Mutating an antibody Fv against a KOW-like domain protein

The starting design was an antibody Fv modelled against a translation elongation factor KOW-like domain-containing protein from Oceanospirillaceae. All structures and binding outcomes were estimated by computation, and none was measured. Residues were numbered sequentially along each chain, without an antibody numbering scheme.

Target: MKVTSHVQREQGEWILHTVMVEGCDVPFKFKRKGKYQSLKGARVNMTYYSGQEVVAGMNFEVMKVVRIKRG

Starting design: VH: EVKLLESGPGLVQPSQTLSLTCTVSGFSLTSVQVSWVRQPPGKGLEWIAAIFPNGNTDYNSALKSRLSINRDTSKSQVFLKMNSLQTEDTAIYFCTRFHSNRGIDYWGPGTMVTVSS VL: DIQMTQSPPSLSASLGDKVTITCQASQDVDLYFAWYQQKPGKAPRQLIRYISVLSLGTPSRFSGSGSGRDFSFSISNVASEDIASYYCLQIFSPLTFGAGTKLEIK

Folding the sequences together gives this model.
Amino acid sequence: MKVTSHVQREQGEWILHTVMVEGCDVPFKFKRKGKYQSLKGARVNMTYYSGQEVVAGMNFEVMKVVRIKRG
Amino acid sequence: EVKLLESGPGLVQPSQTLSLTCTVSGFSLTSVQVSWVRQPPGKGLEWIAAIFPNGNTDYNSALKSRLSINRDTSKSQVFLKMNSLQTEDTAIYFCTRFHSNRGIDYWGPGTMVTVSS
Amino acid sequence: DIQMTQSPPSLSASLGDKVTITCQASQDVDLYFAWYQQKPGKAPRQLIRYISVLSLGTPSRFSGSGSGRDFSFSISNVASEDIASYYCLQIFSPLTFGAGTKLEIK
């Protein structure tokens, strides 16, 4: 999967990572203790499952990432 | 094919109630959100009301006391009412479809509403 | 009550230029942020969603970036068909548009 964007922002003690991949409408999200070197433009392998977030009264599909690696 | 089409009175007088209808096709009102967005002449876009798939509603806080949004799912129609019209309510009123992962993805052509004494 | 501060209110560009429009939200909107194009007399059309994801049919010369509260939209190699008004939209907490930016070609 080719990463087209990687946004990292603080959420309490965690860094919330959001990754968009080429050809996919749905964001991939995960939390880590630290920031990464940007994954933008990299190819990655991910283990994930689908989930939802309720935002402004609407369900948004998200992918909850368990594991992500370059490669 | 997804389509939305607004209909309304065109010209109304101040203090009257605006009634707009959005007729949709190509999707079910119980599966996606429909919103109303208005644009005064020469000005920007303003979201004003929504009705969700489950029938819940939400309104722009500045306009909420004057707004009511309803639907008839069997007729594929969404209705907007706005009480106590003023001249600043003059605008093009758009009916829109909101897809959760895509945002507002379809717009009607809009209907012009002129509030004038 | 999220305010969207969009700037500039208008731009004048030559064909082939790169232009940049910004929006700032009054609070964090996560990735729930999009850009719309409106040509005169027409309904708006979505160009970009989730900050940087091009919507179907959006030319690759359009791009978006940003995070949280600060967002940018750029057109590289401006073409005559890009004459329009551009609006940002946050969808995190009922919808709020920016005031818009009118692009003219000189």
């Amino acid at each position: 999967m080719k990463v087209t964007s990687h946004v990292q922002r603080e959420q309490g003690e965690w860094i919330l990572h959001t990754v968009m991949v080429e050809g996919c409408d749905v964001p991939f999200k995960f939390k880590r203790k630290g920031k990464y070197q940007s994954l933008k433009g990299a190819r990655v392998n991910m283990t994930y499952y689908s989930g939802q977030e309720v935002v402004a009264g609407m369900n948004f599909e998200v992918m909850k990432v368990v594991r992500i690696k370059r490669g | 094919e997804v389509k939305l089409l607004e209909s309304g009175p065109g010209l109304v007088q101040p203090s009257q109630t605006l009634s707009l209808t959005c007729t949709v096709s190509g999707f079910s009102l119980t599966s996606v959100q429909v919103s109303w967005v208005r644009q005064p002449p020469g000005k920007g876009l303003e979201w004003i009301a929504a009705i969700f798939p489950n029938g819940n509603t939400d309104y722009n806080s500045a306009l909420k006391s004057r707004l009511s949004i309803n639907r008839d799912t069997s007729k594929s129609q969404v209705f907007l009412k706005m009480n106590s019209l003023q001249t600043e309510d003059t605008a093009i009123y758009f009916c829109t479809r909101f897809h959760s992962n895509r945002g507002i993805d379809y717009w009607g052509p809009g209907t012009m509403v002129t509030v004038s004494s | 009550d999220i305010q969207m501060t969009q700037s500039p209110p208008s731009l004048s560009a030559s064909l082939g230029d790169k232009v940049t429009i910004t929006c700032q939200a009054s609070q964090d909107v996560d990735l729930y942020f999009a850009w719309y194009q409106q040509k005169p007399g027409k309904a708006p059309r979505q160009l970009i969603r989730y900050i940087s994801v091009l919507s179907l049919g959006t030319p690759s010369r359009f791009s978006g970036s940003g995070s949280g509260r600060d967002f940018s939209f750029s057109i590289s190699n401006v073409a005559s068909e890009d004459i329009a008004s551009y609006y940002c939209l946050q969808i995190f907490s009922p919808l709020t548009f920016g005031a818009g930016t009118k692009l003219e070609i000189k």

The Fv sat mainly on the target's strands. VH Gln33, Phe52 and Phe98 gathered around target Met58, while VH Ser100 and Asn101 hydrogen-bonded to the backbone of target Asn59 and Glu61. Target Phe60 lay against both chains. VL Asp28 and Asp30 formed salt bridges with target Arg9, and VH Arg102 and VL Arg49 did so with target Asp25. Between these charged sites, VL Leu31 and Tyr50 covered target Thr18, Met20 and Pro27.

The first design, VL p.Leu31Ile in CDR-L1, was seemingly a stronger binder when modelled with the target. Isoleucine kept leucine's contacts with target Thr18 and Pro27 and added Val7. Branching closer to the backbone probably fitted this largely nonpolar patch better. The gain came despite the loss of the salt bridges from VH Arg102 and VL Asp28, and the design became the running best.

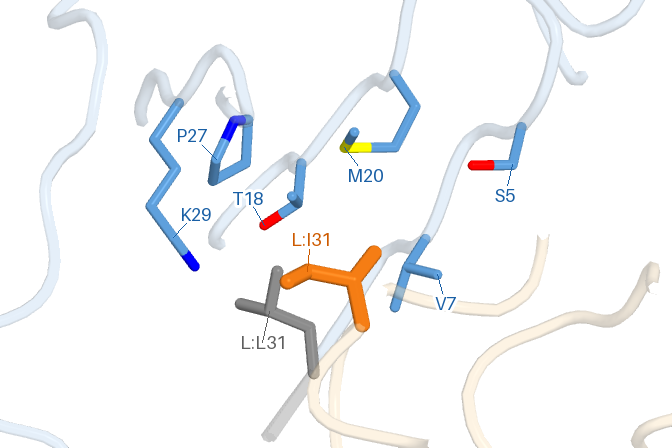
VL p.Leu31Ile near target Val7, Thr18 and Pro27, with the old side chain gray, the new one orange and target residues blue. The close-ups each come from a single predicted structure, whose polar contacts are dashed; the description keeps to bonds found in a majority of the models.

The design with VH p.Ser100Phe and VL p.Tyr32His was set against the running best, and its predicted binding was far inferior. In CDR-H3, phenylalanine lay along target Asn59, Phe60 and Glu61 but lacked serine's backbone hydrogen bond. In CDR-L1, histidine still met target Val55 and Phe60 but lost tyrosine's bond to Glu53. Either missing hydroxyl could have mattered, and neither mutation was kept.

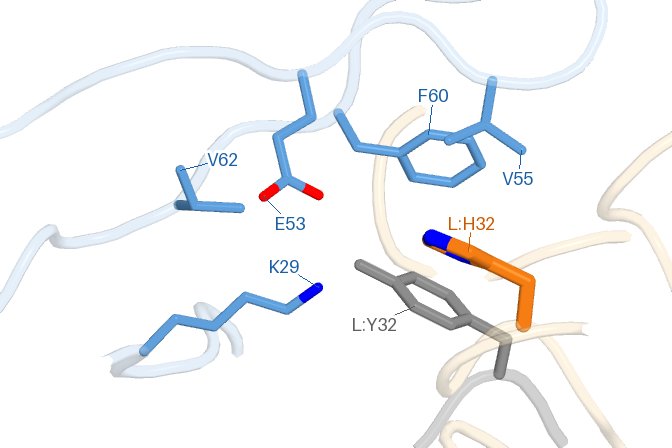
VL p.Tyr32His beside target Glu53, Val55 and Phe60.

With VL p.Ser52Val and p.Val53Leu, both in CDR-L2, the Fv was predicted to bind better. Ser52 had only grazed target Thr4, whereas valine rested against Ser5. Leu53, like the valine before it, only brushed target Met20. Nearby, VL Tyr32 gained a hydrogen bond to target Lys29. A snugger fit along the strand may have helped, though the mutations were not separated. Both were carried forward.

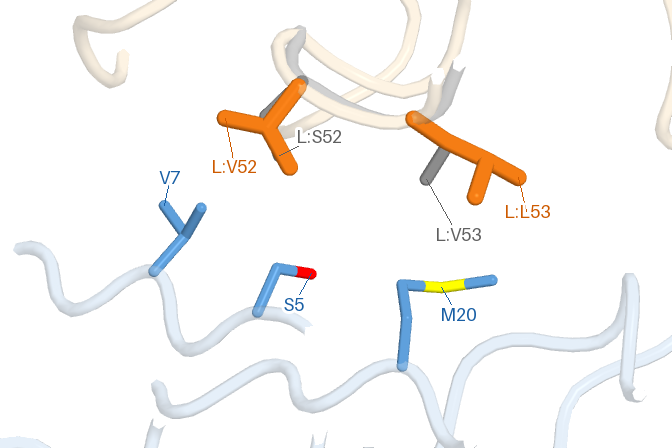
VL p.Ser52Val and p.Val53Leu near target Ser5, Val7 and Met20, with the old binder laid onto the new pose.

Grafting VL p.Ile51Met and p.Ser93Gly onto the running best improved its modelled grip. Methionine in CDR-L2 met target Val7, as isoleucine had. In CDR-L3, serine had made no steady contact, and glycine came just within reach of target Ala56. These small differences hardly explained the gain, although more flexible residues may have let the loops settle: VL Asp30 gained a hydrogen bond to target Thr18. Both mutations joined the running best.

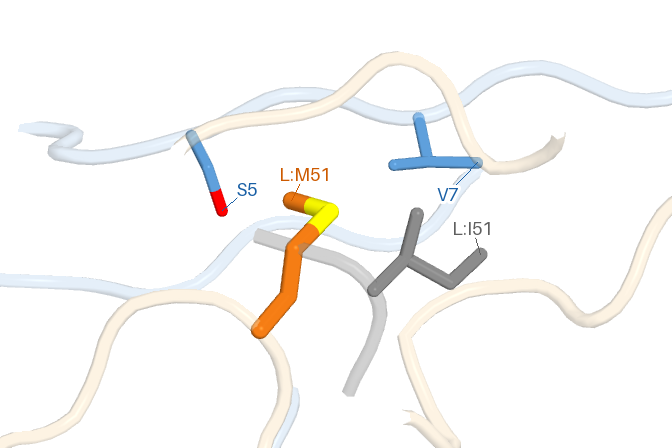
VL p.Ile51Met beside target Ser5 and Val7.

The design carrying VH p.Asn101Leu and VL p.Tyr50Arg appeared to be a weaker binder in the model. Leucine, which has no polar side-chain group, lost both the hydrogen bond and the contact with target Glu61. Arginine bonded to the backbone of target Asp25 but abandoned Met20, Pro27 and Phe60, a nonpolar surface well suited to tyrosine's ring. Either loss was a plausible cause, and the pair was dropped.

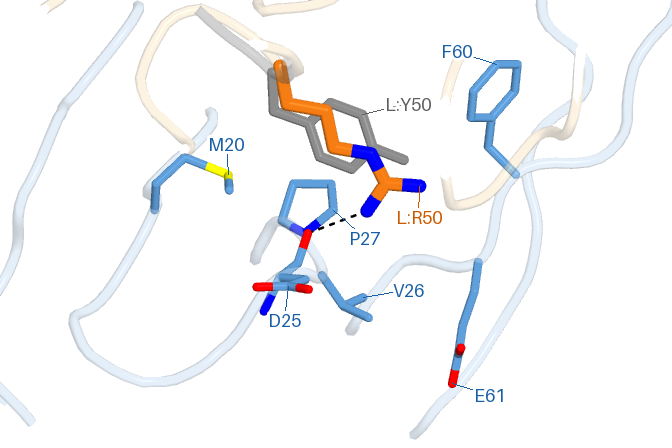
VL p.Tyr50Arg among target Met20, Asp25, Pro27 and Phe60.

VH p.Pro53Val with VL p.Ile91Tyr gave predicted binding indistinguishable from that of the running best. Valine in CDR-H2 gave up proline's contact with target Met58, while tyrosine in CDR-L3 took over isoleucine's contact with Phe60. Both sites seemed to allow some latitude, unless opposing effects cancelled. The running best stood.

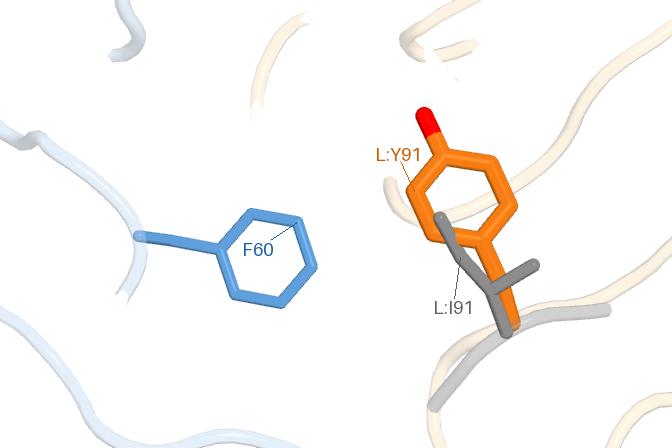
VL p.Ile91Tyr beside target Phe60.

The VL p.Arg49Tyr and p.Ile91Pro design was expected to bind far worse. Tyrosine at framework position 49 only skimmed target Asp25, where arginine had formed a salt bridge. Proline touched target Val55 instead of Phe60 and may also have constrained CDR-L3. The design thus gave up both a charge pair and a hydrophobic contact, and it was discarded.

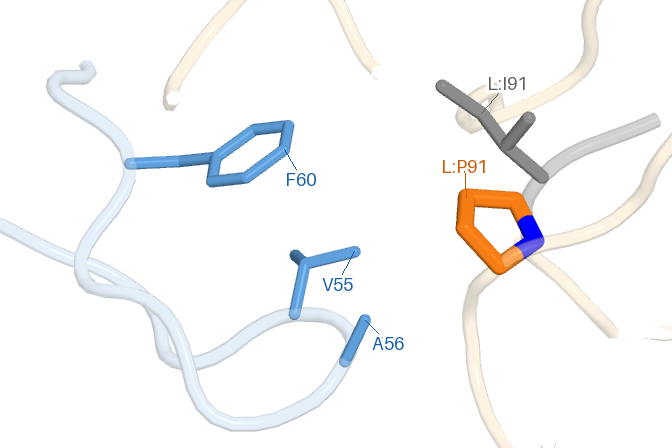
VL p.Ile91Pro near target Val55, Ala56 and Phe60.

Introducing VH p.Gln33Met in CDR-H1 left the predicted grip about the same. Methionine lay against target Met58 just as glutamine had, suggesting that a side chain of this length served whether its tip was polar or not. A new backbone hydrogen bond between VL Phe92 and target Ala56 brought no evident benefit, and Gln33 stayed.

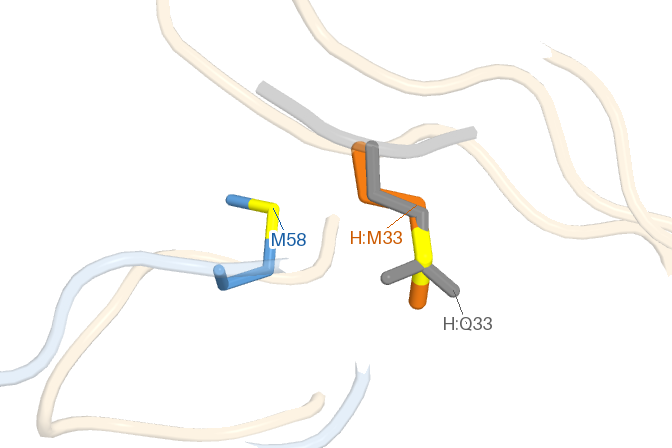
VH p.Gln33Met beside target Met58.

Modelled in the complex, the VL p.Asp30Trp and p.Tyr32Asn design looked a much weaker binder. Tryptophan touched target Arg9 and Leu16 but forfeited aspartate's salt bridges to Arg9 and Lys29 and its hydrogen bond to Thr18. The shorter asparagine lost tyrosine's hold on target Lys29, Glu53 and Phe60, retaining only a faint contact with Val55. Dismantling this polar network probably outweighed the added bulk. Neither mutation was retained.

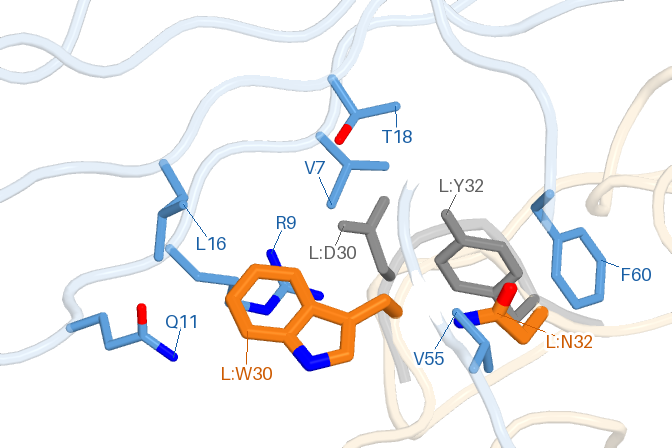
VL p.Asp30Trp and p.Tyr32Asn near target Arg9, Leu16, Thr18, Val55 and Phe60.

Compared with the running best, VH p.Ser100Thr with VL p.Ser55Asp showed essentially equal computed binding. Threonine traded the hydrogen bond to the target Asn59 backbone for contacts with Met58, Asn59 and Phe60, so that bond appeared replaceable. VL position 55, in CDR-L2, stayed clear of the target with either residue. The pair was not adopted.

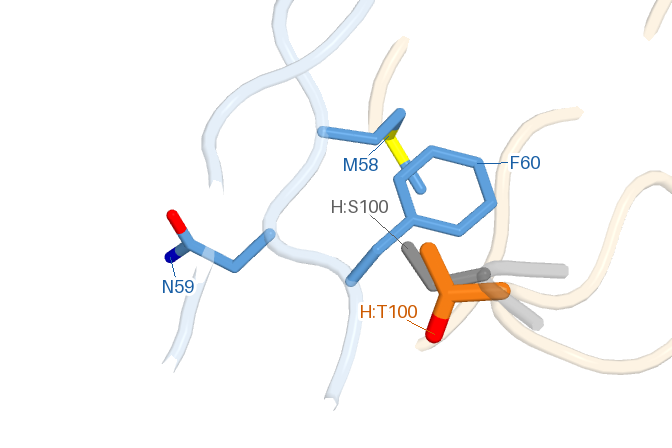
VH p.Ser100Thr beside target Met58, Asn59 and Phe60.

For VH p.Pro53Lys with VH p.Asn101Tyr, the prediction was much poorer binding. Lysine lost the contact with target Met58, and tyrosine lost the backbone hydrogen bond to Glu61, scarcely reaching that residue. Valine at position 53 had shed the same Met58 contact without evident cost, which cast suspicion on position 101, although lysine's charge could also have hurt. Both were set aside.

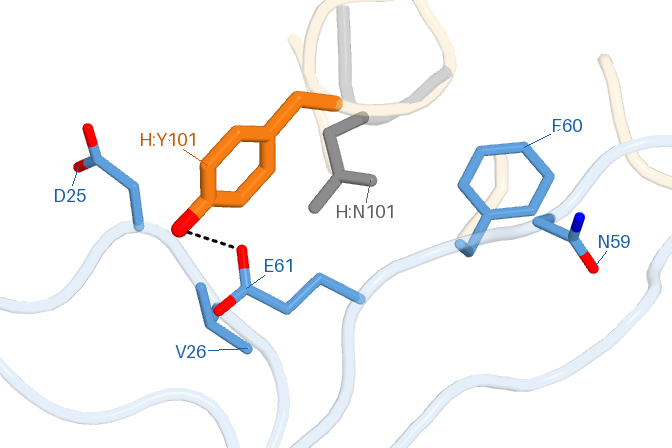
VH p.Asn101Tyr near target Asn59, Phe60 and Glu61.

Adding VL p.Asp28Asn and p.Met51Trp loosened the modelled grip. Asparagine in CDR-L1 still touched target Arg9 but offered it no opposite charge. Tryptophan spread from target Val7 onto Ser5 and Met20, while VL Asp30, Ile31 and Tyr32 lost their respective contacts with target Thr18, Val7 and Lys29. The large ring may have displaced CDR-L1, though the lost charge could have contributed. The running best was unchanged.

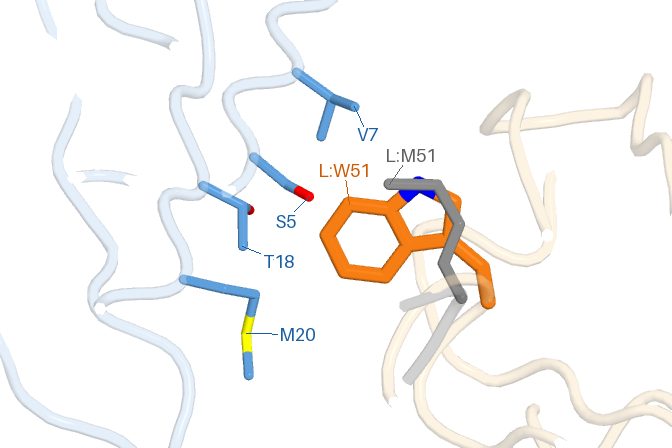
VL p.Met51Trp against target Ser5, Val7 and Met20.

VL p.Arg49Ser on its own seemingly made a weaker binder in the model. Short, uncharged serine could not reach target Asp25, and the salt bridge vanished. This isolated a cost at position 49 and suggested that the same loss had contributed in the earlier tyrosine design. Arginine was kept.

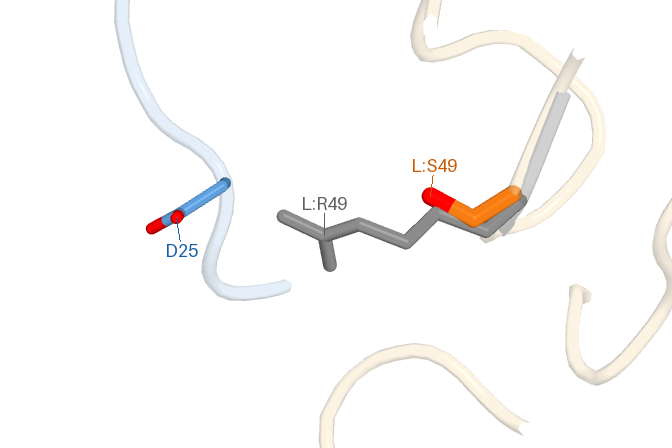
VL p.Arg49Ser opposite target Asp25.

When VL p.Ile31Gln was set against the running best, its predicted binding was far inferior. Glutamine kept target Thr18 but lost Val7 and Pro27, and VL Tyr50 came away from target Phe60. A polar amide apparently suited this patch poorly, consistent with the value of isoleucine's compact hydrocarbon shape. The mutation was rejected.

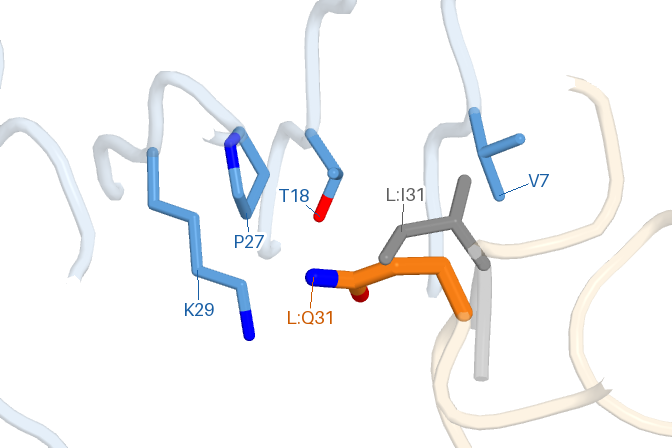
VL p.Ile31Gln near target Val7, Thr18 and Pro27.

The design with VH p.Asn101Trp and VL p.Ile31Ser was predicted to bind far worse. Tryptophan kept a hydrogen bond to the target Glu61 backbone and reached Pro27, Val55, Phe60 and Val62, but serine left isoleucine's patch almost empty, only glancing off Val7. The pose shifted, taking VH Phe98 off target Met58 and breaking the bond from VH Ser100 to target Asn59. The vacated patch, the bulky ring or both may have been responsible, and neither mutation was kept.

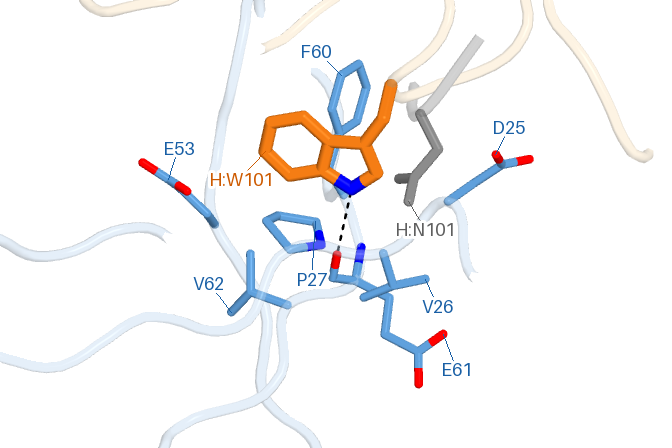
VH p.Asn101Trp among target Pro27, Val55, Phe60, Glu61 and Val62.

The best design overall therefore carried VL p.Leu31Ile, p.Ile51Met, p.Ser52Val, p.Val53Leu and p.Ser93Gly, with VH unchanged. It was predicted to bind far better than the starting design, and its interface was modelled with confidence.

Final design: VH: EVKLLESGPGLVQPSQTLSLTCTVSGFSLTSVQVSWVRQPPGKGLEWIAAIFPNGNTDYNSALKSRLSINRDTSKSQVFLKMNSLQTEDTAIYFCTRFHSNRGIDYWGPGTMVTVSS VL: DIQMTQSPPSLSASLGDKVTITCQASQDVDIYFAWYQQKPGKAPRQLIRYMVLLSLGTPSRFSGSGSGRDFSFSISNVASEDIASYYCLQIFGPLTFGAGTKLEIK

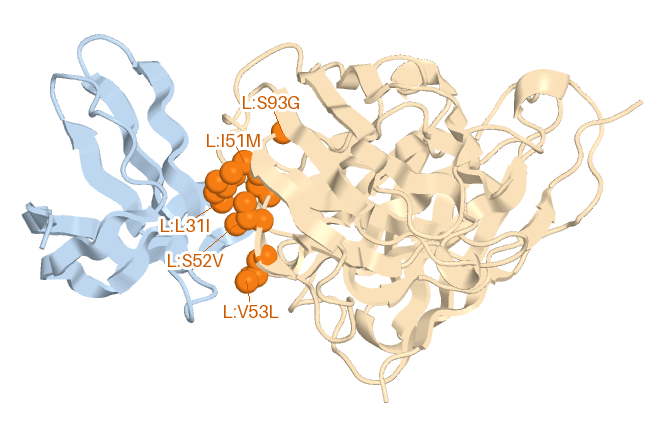
The whole final complex, with the target pale blue, the binder pale orange and side chains that differ from the start as orange spheres.

The predictions favored a close hydrophobic fit flanked by complementary charges. Single mutations gave the clearest support to isoleucine at VL 31, over target Val7, Thr18 and Pro27, and arginine at VL 49, opposite target Asp25. Paired mutations pointed less directly to aspartate at VL 30 for target Arg9 and Lys29, tyrosine at VL 32 for target Glu53 and Phe60, tyrosine at VL 50 for target Met20 and Pro27, and asparagine at VH 101 for the target Glu61 backbone. Moderately sized nonpolar residues seemed to suit VL 51 to 53. VH Phe52 and Phe98 covered target Met58 but were never varied, while VH 33, VH 100 and VL 91 tolerated methionine, threonine and tyrosine, respectively.

The predictions argued against polar residues at VL 31 and against removing the charges at VL 30 and 49. Designs with large aromatics at VH 100, VH 101, VL 30 or VL 51 also fared worse, though always alongside another mutation. Covering more of the target was no advantage in the models when it came at the expense of contacts that already fitted.